Designing a minibinder for a bacterial DUF3795 protein

A histidine sits on a loop beside a stretch of helical surface, where phenylalanines lie among many charged side chains. This site belongs to our target, a bacterial DUF3795 domain-containing protein, and the binder is a helical miniprotein of 72 residues.

Target sequence: MEFKYDAYCGLYCGACGVLIANERDKLEELAKAWKVEPEKLECHGCKSETSSSFCVSCNIRSCAESKDIDFCFQCEQFPCTRLVEFKNDKYTHHSIILRNLAFIRDKGVGEWLEEQRIRWSCPSCGERFSWYDEICKKCGRKLHNCVNDLKTVQHFEKTEGEPQ

Starting binder: SRILEGMVTPEQALAELSKRYPDIEAVIDAAYEFYEEAYQKVLAEKTPETLRQLRMLEYVLDEAEERYEASQ

Co-folded model of the target and the binder:
Amino acid sequence: MEFKYDAYCGLYCGACGVLIANERDKLEELAKAWKVEPEKLECHGCKSETSSSFCVSCNIRSCAESKDIDFCFQCEQFPCTRLVEFKNDKYTHHSIILRNLAFIRDKGVGEWLEEQRIRWSCPSCGERFSWYDEICKKCGRKLHNCVNDLKTVQHFEKTEGEPQ
Amino acid sequence: SRILEGMVTPEQALAELSKRYPDIEAVIDAAYEFYEEAYQKVLAEKTPETLRQLRMLEYVLDEAEERYEASQ
Repeated sequence: MEFKYDAYCGLYCGACGVLIANERDKLEELAKAWKVEPEKLECHGCKSETSSSFCVSCNIRSCAESKDIDFCFQCEQFPCTRLVEFKNDKYTHHSIILRNLAFIRDKGVGEWLEEQRIRWSCPSCGERFSWYDEICKKCGRKLHNCVNDLKTVQHFEKTEGEPQ
Repeated sequence: SRILEGMVTPEQALAELSKRYPDIEAVIDAAYEFYEEAYQKVLAEKTPETLRQLRMLEYVLDEAEERYEASQ
């Protein structure tokens, strides 16, 4: 089945370590490392037919599907409390989703997907990396990962006077 | 953004910012302003050069933040 990298909430699934493991036939290795059943790690993306042992209970996905919208920015309530709480939860890679959704709204998903493919490729050697990778596995370069994205988001929230 | 024109590496760009700003915190603040400017240019006009500048500034921020943290 085809992999899909955009998500309703603005995540880029192409940088998800679980999805990359699916694409590279490394699901058994990941399952062993995480001590979970491999079937729970099957994922071809949030919008795919094989989207989720992990995403079945995602209330953002369920909400968007019930409204027949492609992205949360298309909802009249955007950005809703549920989405903002998701952005600010304990998972660092969620922090950038509002900037991603703004990009998608302004430039379209096609342009965004190509930008994200470049964003999640090592600038020295082109090796694809995932949200939490700190060092390129091919060339050893330090990577601009989701922890760096969080710092960017936090910086602009302070300078814009945004209430926290 | 024109301050960094012609810079090829984040190390070159960080060195130039370090000459122009009084300390690493000021360098970081300036780098964020240049990063946002580059991000808006990509939104307005995606070209190889606007993408290159955006990616360079991402790594300038990383280098600057790392140096700041090491100095604490």

Every structure and effect described here is computed by a predictive model, not measured.

At the start, the binder's second helix lies against target Arg99, Phe103, Thr152, His155 and Phe156. Its third helix reaches the loop carrying that histidine, target His144. Each step makes changes to the current lead, meaning the best binder so far.

1. What does p.Glu36Val + p.Ala44Tyr do to the starting binder? Prediction: it ranks far lower. Binder Glu36 forms a salt bridge with target Arg99 and rests against Phe156, while binder Ala44 only grazes target Lys107. The variant cannot be placed reliably on the target. Losing the charge pair is a plausible cause, but the bulky tyrosine may contribute.

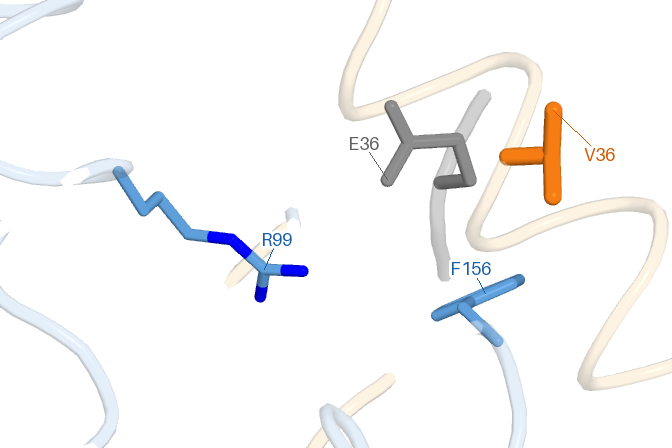
The p.Glu36Val change near target Arg99 and Phe156, with the old side chain gray, the new one orange and target residues blue. Each close-up shows one of several predicted models, with close polar atoms joined by dashes; the text counts only contacts that most of the models share.

2. How does p.Glu36Trp + p.Tyr59Thr fare? Prediction: computed affinity falls sharply. In the lead, binder Tyr59 nestles against target Pro123, Leu143 and His144 and hydrogen-bonds to the His144 backbone. Threonine is probably too short to do the same, and tryptophan cannot replace the salt bridge at binder position 36. No dependable pose emerges to separate these effects.

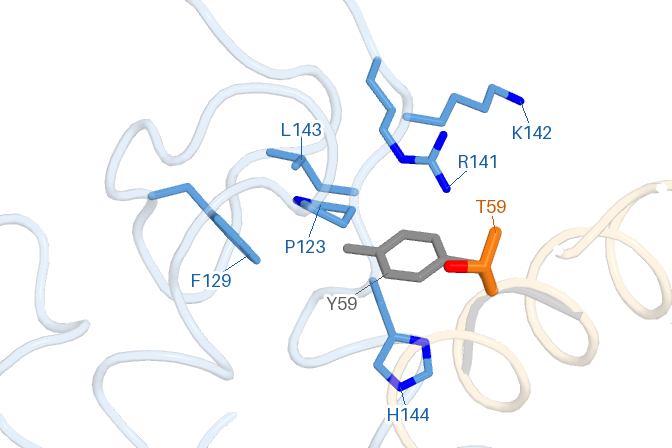
The p.Tyr59Thr change, laid onto the earlier design's pose, near target Pro123, Leu143 and His144.

3. What comes of p.Tyr39Phe + p.Asp62Glu? Prediction: the pair is expected to be very harmful. Binder Tyr39 touches target Arg99 and Phe103 and hydrogen-bonds to the Arg99 backbone, while binder Asp62 hydrogen-bonds to target His144 and Asn148. The variant's placement is uncertain. Removing a hydroxyl or lengthening an acid could upset these bonds, which depend on precise geometry.

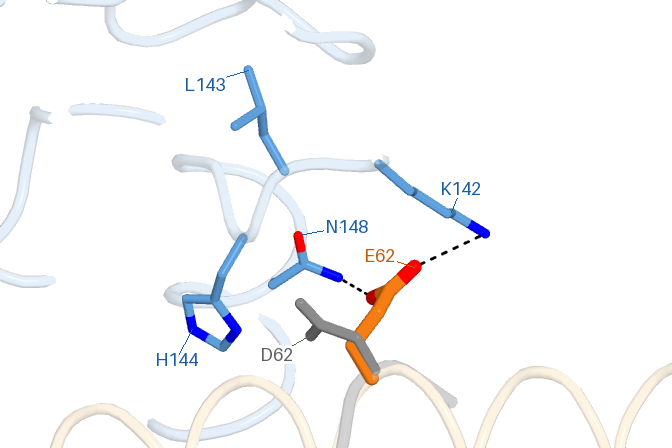
The p.Asp62Glu change beside target His144 and Asn148.

4. What is the effect of p.Tyr32His? Prediction: the design ranks lower. Binder Tyr32, on the second helix, lies across target Thr152, His155 and Phe156. Histidine's smaller, more polar ring may cover this patch less well, though its own contacts cannot be assigned with confidence.

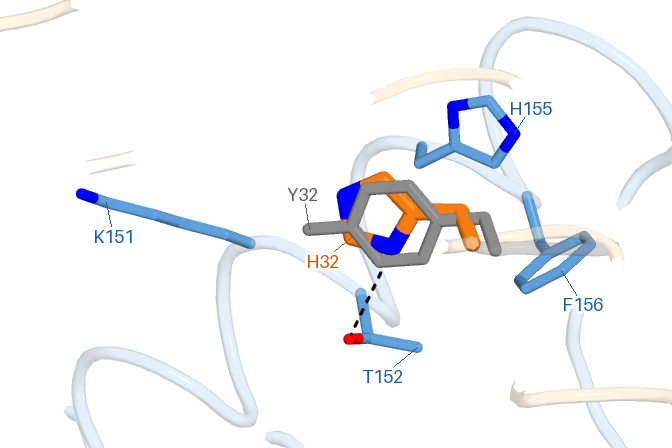
The p.Tyr32His change facing target Thr152, His155 and Phe156.

5. Where does p.Arg55Lys + p.Glu65Val land? Prediction: far lower than the current lead. On the third helix, binder Arg55 pairs with target Glu115 and leans on Arg119 despite their shared charge. Binder Glu65 merely brushes target Lys151. Lysine keeps the positive charge but lacks arginine's reach and flat tip, which may matter. With no trustworthy pose, either change could be responsible.

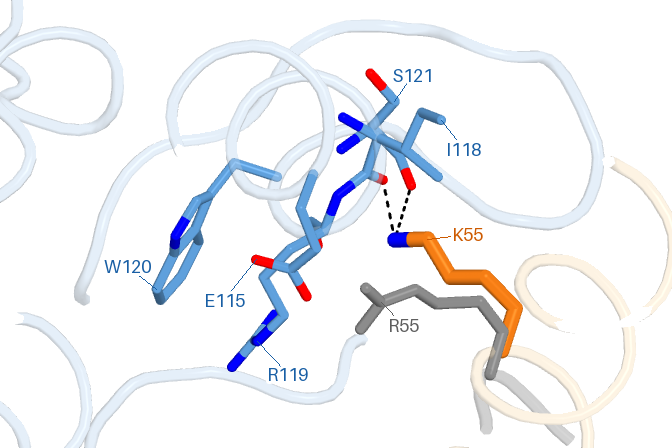
The p.Arg55Lys change near target Glu115 and Arg119.

6. How does the binder respond to p.Tyr32Leu? Prediction: modelled binding diminishes. Tyrosine's contacts with target Thr152, His155 and Phe156 give way to an uncertain arrangement. Since both leucine and histidine fall short, this patch seems to prefer a large aromatic ring.

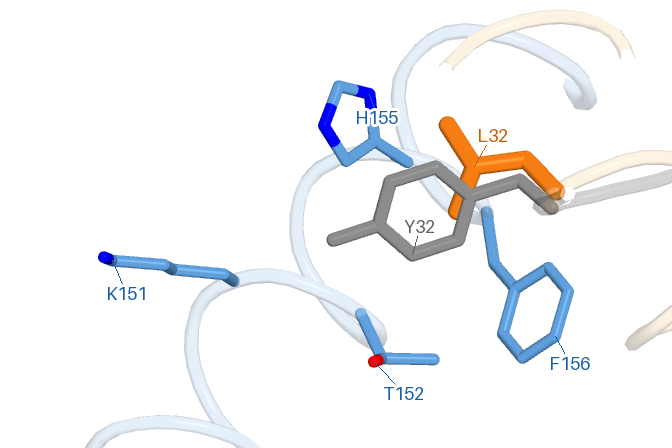
The p.Tyr32Leu change beside target Thr152, His155 and Phe156.

7. What happens with p.Arg55Met? Prediction: expected affinity falls. Methionine is long but neutral, so it removes both the repulsion from target Arg119 and the salt bridge to Glu115. The complex is no longer well defined, suggesting that the bridge is worth more than the relief.

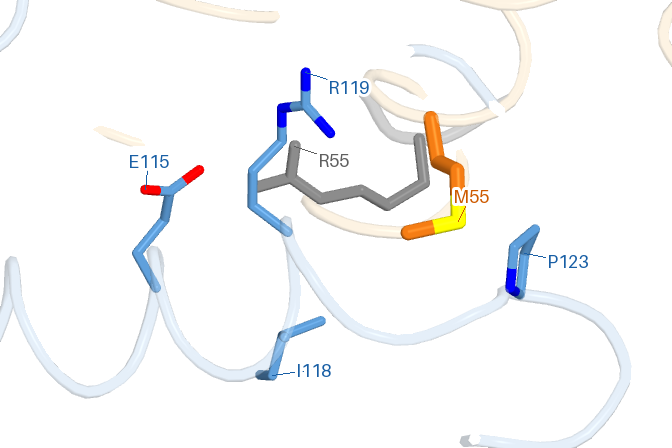
The p.Arg55Met change with target Glu115, Ile118 and Arg119.

8. How does p.Tyr39Asp + p.Tyr59Asn compare with the lead? Prediction: it ranks much lower. The binder tyrosines cover target Phe103 and the His144 loop, respectively. Short polar replacements probably surrender packing on both helices at once, and no convincing pose is found.

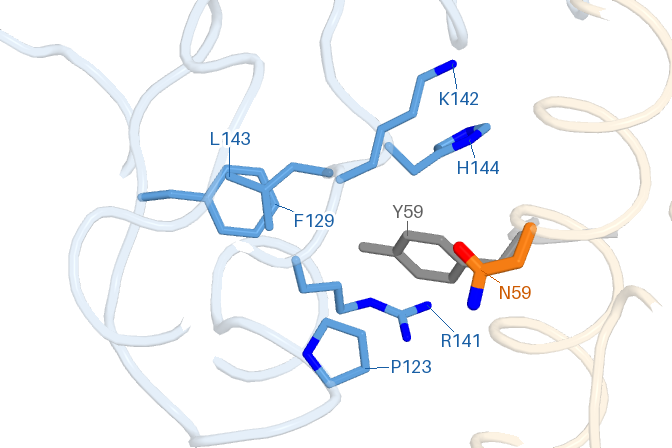
The p.Tyr59Asn change near target Pro123, Leu143 and His144.

9. What does p.Glu66Gln bring? Prediction: it is harmless, ranking about level, and the lead stays. The salt bridge from binder Glu66 to target Lys142 becomes a hydrogen bond from glutamine. A neutral polar partner appears to be enough for this lysine.

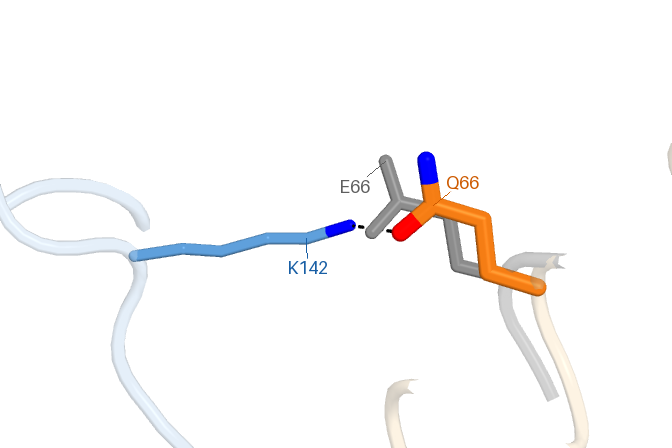
The p.Glu66Gln change next to target Lys142.

10. What follows from p.Glu36Asp + p.Glu58Ile? Prediction: a steep fall in computed affinity. Aspartate keeps the charge at binder position 36 but may not reach target Arg99. Binder Glu58 rests on target His144, where branched isoleucine could fit poorly. Both explanations are tentative, because the variant lacks a reliable pose.

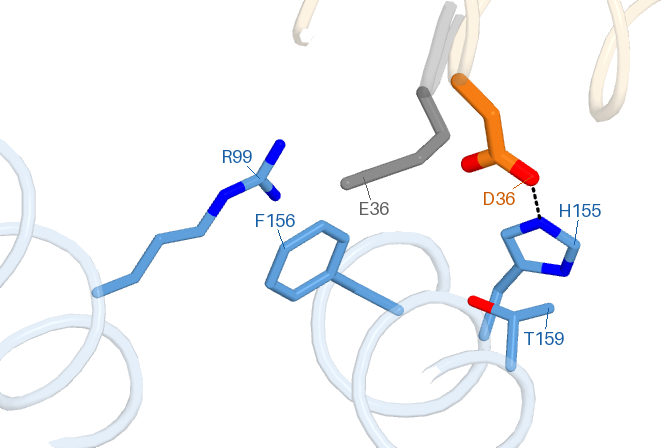
The p.Glu36Asp change near target Arg99 and Phe156.

11. How does p.Glu65His turn out? Prediction: it ranks higher and becomes the current lead. Where the binder's glutamate hardly meets target Lys151, histidine settles against it. A ring can lie along lysine's hydrocarbon stem, which may be more useful than an opposite charge that never forms a salt bridge.

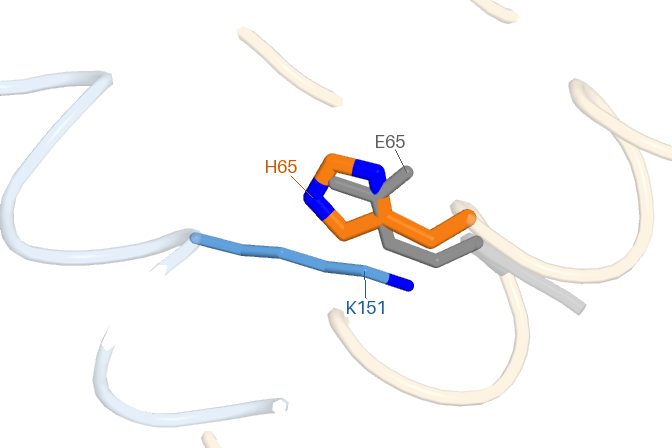
The p.Glu65His change beside target Lys151.

12. With binder His65 carried forward, what does p.Tyr32Phe + p.Glu58Ile do? Prediction: it greatly diminishes modelled binding. In this lead, binder Tyr32 also hydrogen-bonds to the backbone of target Lys151, which a phenylalanine side chain cannot do. Binder Glu58 still touches target His144. The new contacts are unresolved, and although p.Glu58Ile also features in step 10, neither step isolates it.

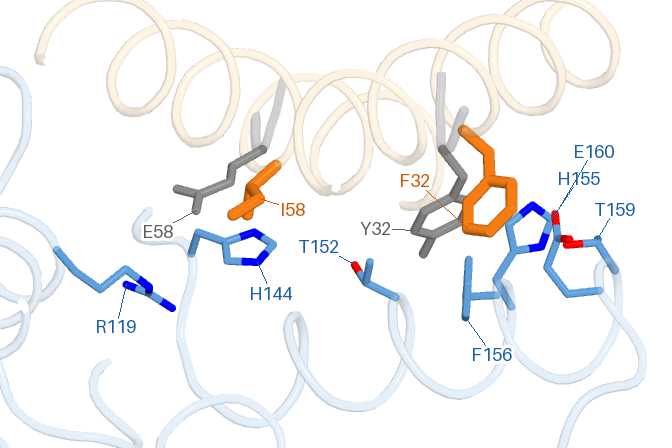
The p.Tyr32Phe + p.Glu58Ile changes with target His144, Thr152, His155 and Phe156.

13. What about p.Thr9Ser? Prediction: the ranking is essentially unchanged, and the change is not kept. Binder position 9 lies in a loop, where neither threonine nor serine makes lasting contact with the target.

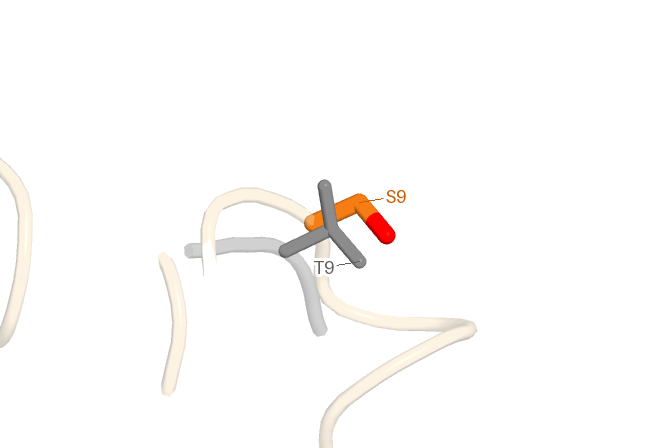
The p.Thr9Ser change, with no target residue close enough to draw.

14. What is the result of p.Leu43Glu? Prediction: expected affinity holds steady, so the lead remains. Binder Leu43 touches target Phe103 and makes a backbone hydrogen bond to Lys107. Glutamate loses that bond but lies against target Phe103, Asp106 and Lys107, while binder Lys46 gains contact with target Glu114 and Glu115. The added packing may be offset by repulsion from target Asp106.

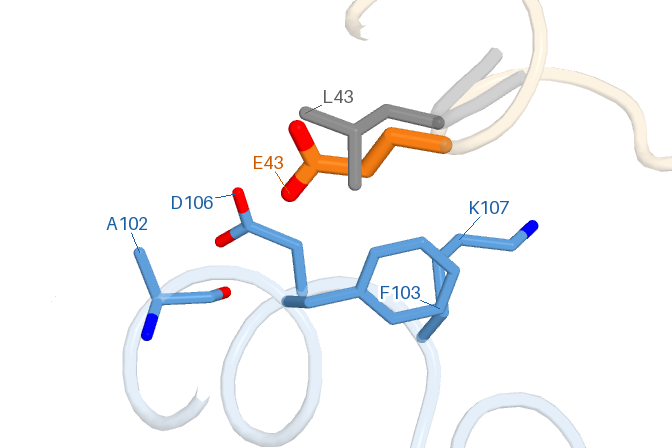
The p.Leu43Glu change among target Phe103, Asp106 and Lys107.

15. Where does p.Gln12Glu + p.Lys46Met leave the design? Prediction: modelled binding gets a large boost, and both changes enter the lead. Binder Lys46, in a loop, forms a salt bridge with target Glu111. Methionine instead lies along target Glu111, Glu114 and Glu115, perhaps against their carbon stems. The close approach of like charges between binder Arg55 and target Arg119 also disappears. Binder position 12 has no persistent target contact before or after, so methionine is the likelier cause, though it is not tested alone.

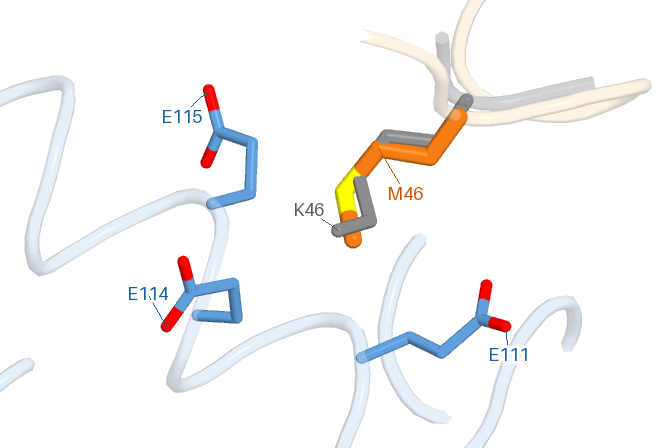
The p.Lys46Met change beside target Glu111, Glu114 and Glu115.

16. How does p.Thr9Ser + p.Gln53Glu affect this lead? Prediction: the pair is harmless but brings no clear gain, and is not adopted. Neither binder position, in the loop or on the third helix, engages the target consistently with its old or new side chain.

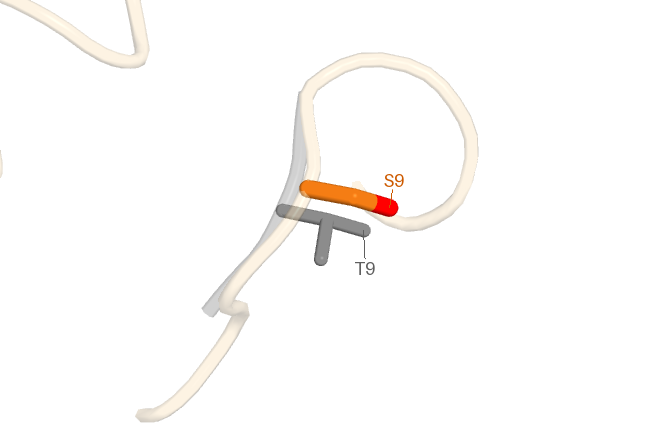
The p.Thr9Ser change, with no target residue within drawing range.

The best design overall comes from step 15 and carries p.Gln12Glu + p.Lys46Met + p.Glu65His. It ranks far higher than the start, and its interface is predicted with confidence.

Final binder: SRILEGMVTPEEALAELSKRYPDIEAVIDAAYEFYEEAYQKVLAEMTPETLRQLRMLEYVLDEAHERYEASQ

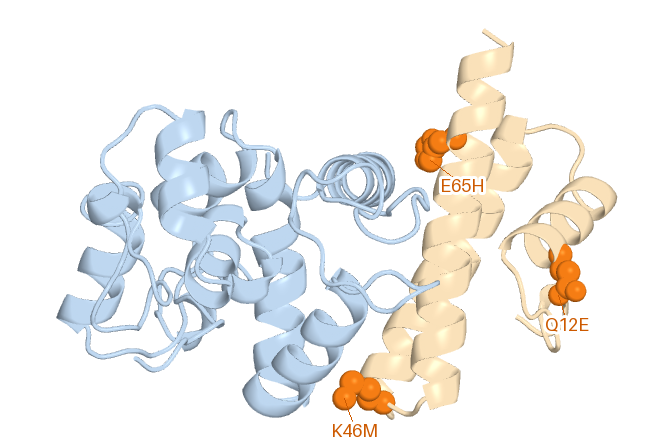
The whole final complex, with the target pale blue, the binder pale orange and side chains that differ from the start as orange spheres.

What does this target want from a binder? The predictions favor large aromatic side chains over its ring-rich patches. Binder Tyr32, against target Thr152, His155 and Phe156, outranks both histidine and leucine. Binder Tyr39 on target Phe103 and binder Tyr59 at the target's His144 loop also look worth keeping, though that evidence comes from paired changes. Binder Tyr35, Val42 and Leu43 complete the packing on the target's phenylalanines.

Among polar contacts, the predictions favor binder Arg55 opposite target Glu115. Paired changes also support keeping binder Glu36 by target Arg99, and binder Glu58 and Asp62 by target His144. Elsewhere, charged target residues seem to welcome packing partners, such as binder Met46 on the glutamate cluster and binder His65 on target Lys151.

Binder positions 9, 43, 53 and 66 tolerate the substitutions tried. The changes to avoid, as far as the predictions go, are shrinking the interface tyrosines, neutralizing binder Arg55, and altering the length or charge of the acids facing target Arg99 and His144.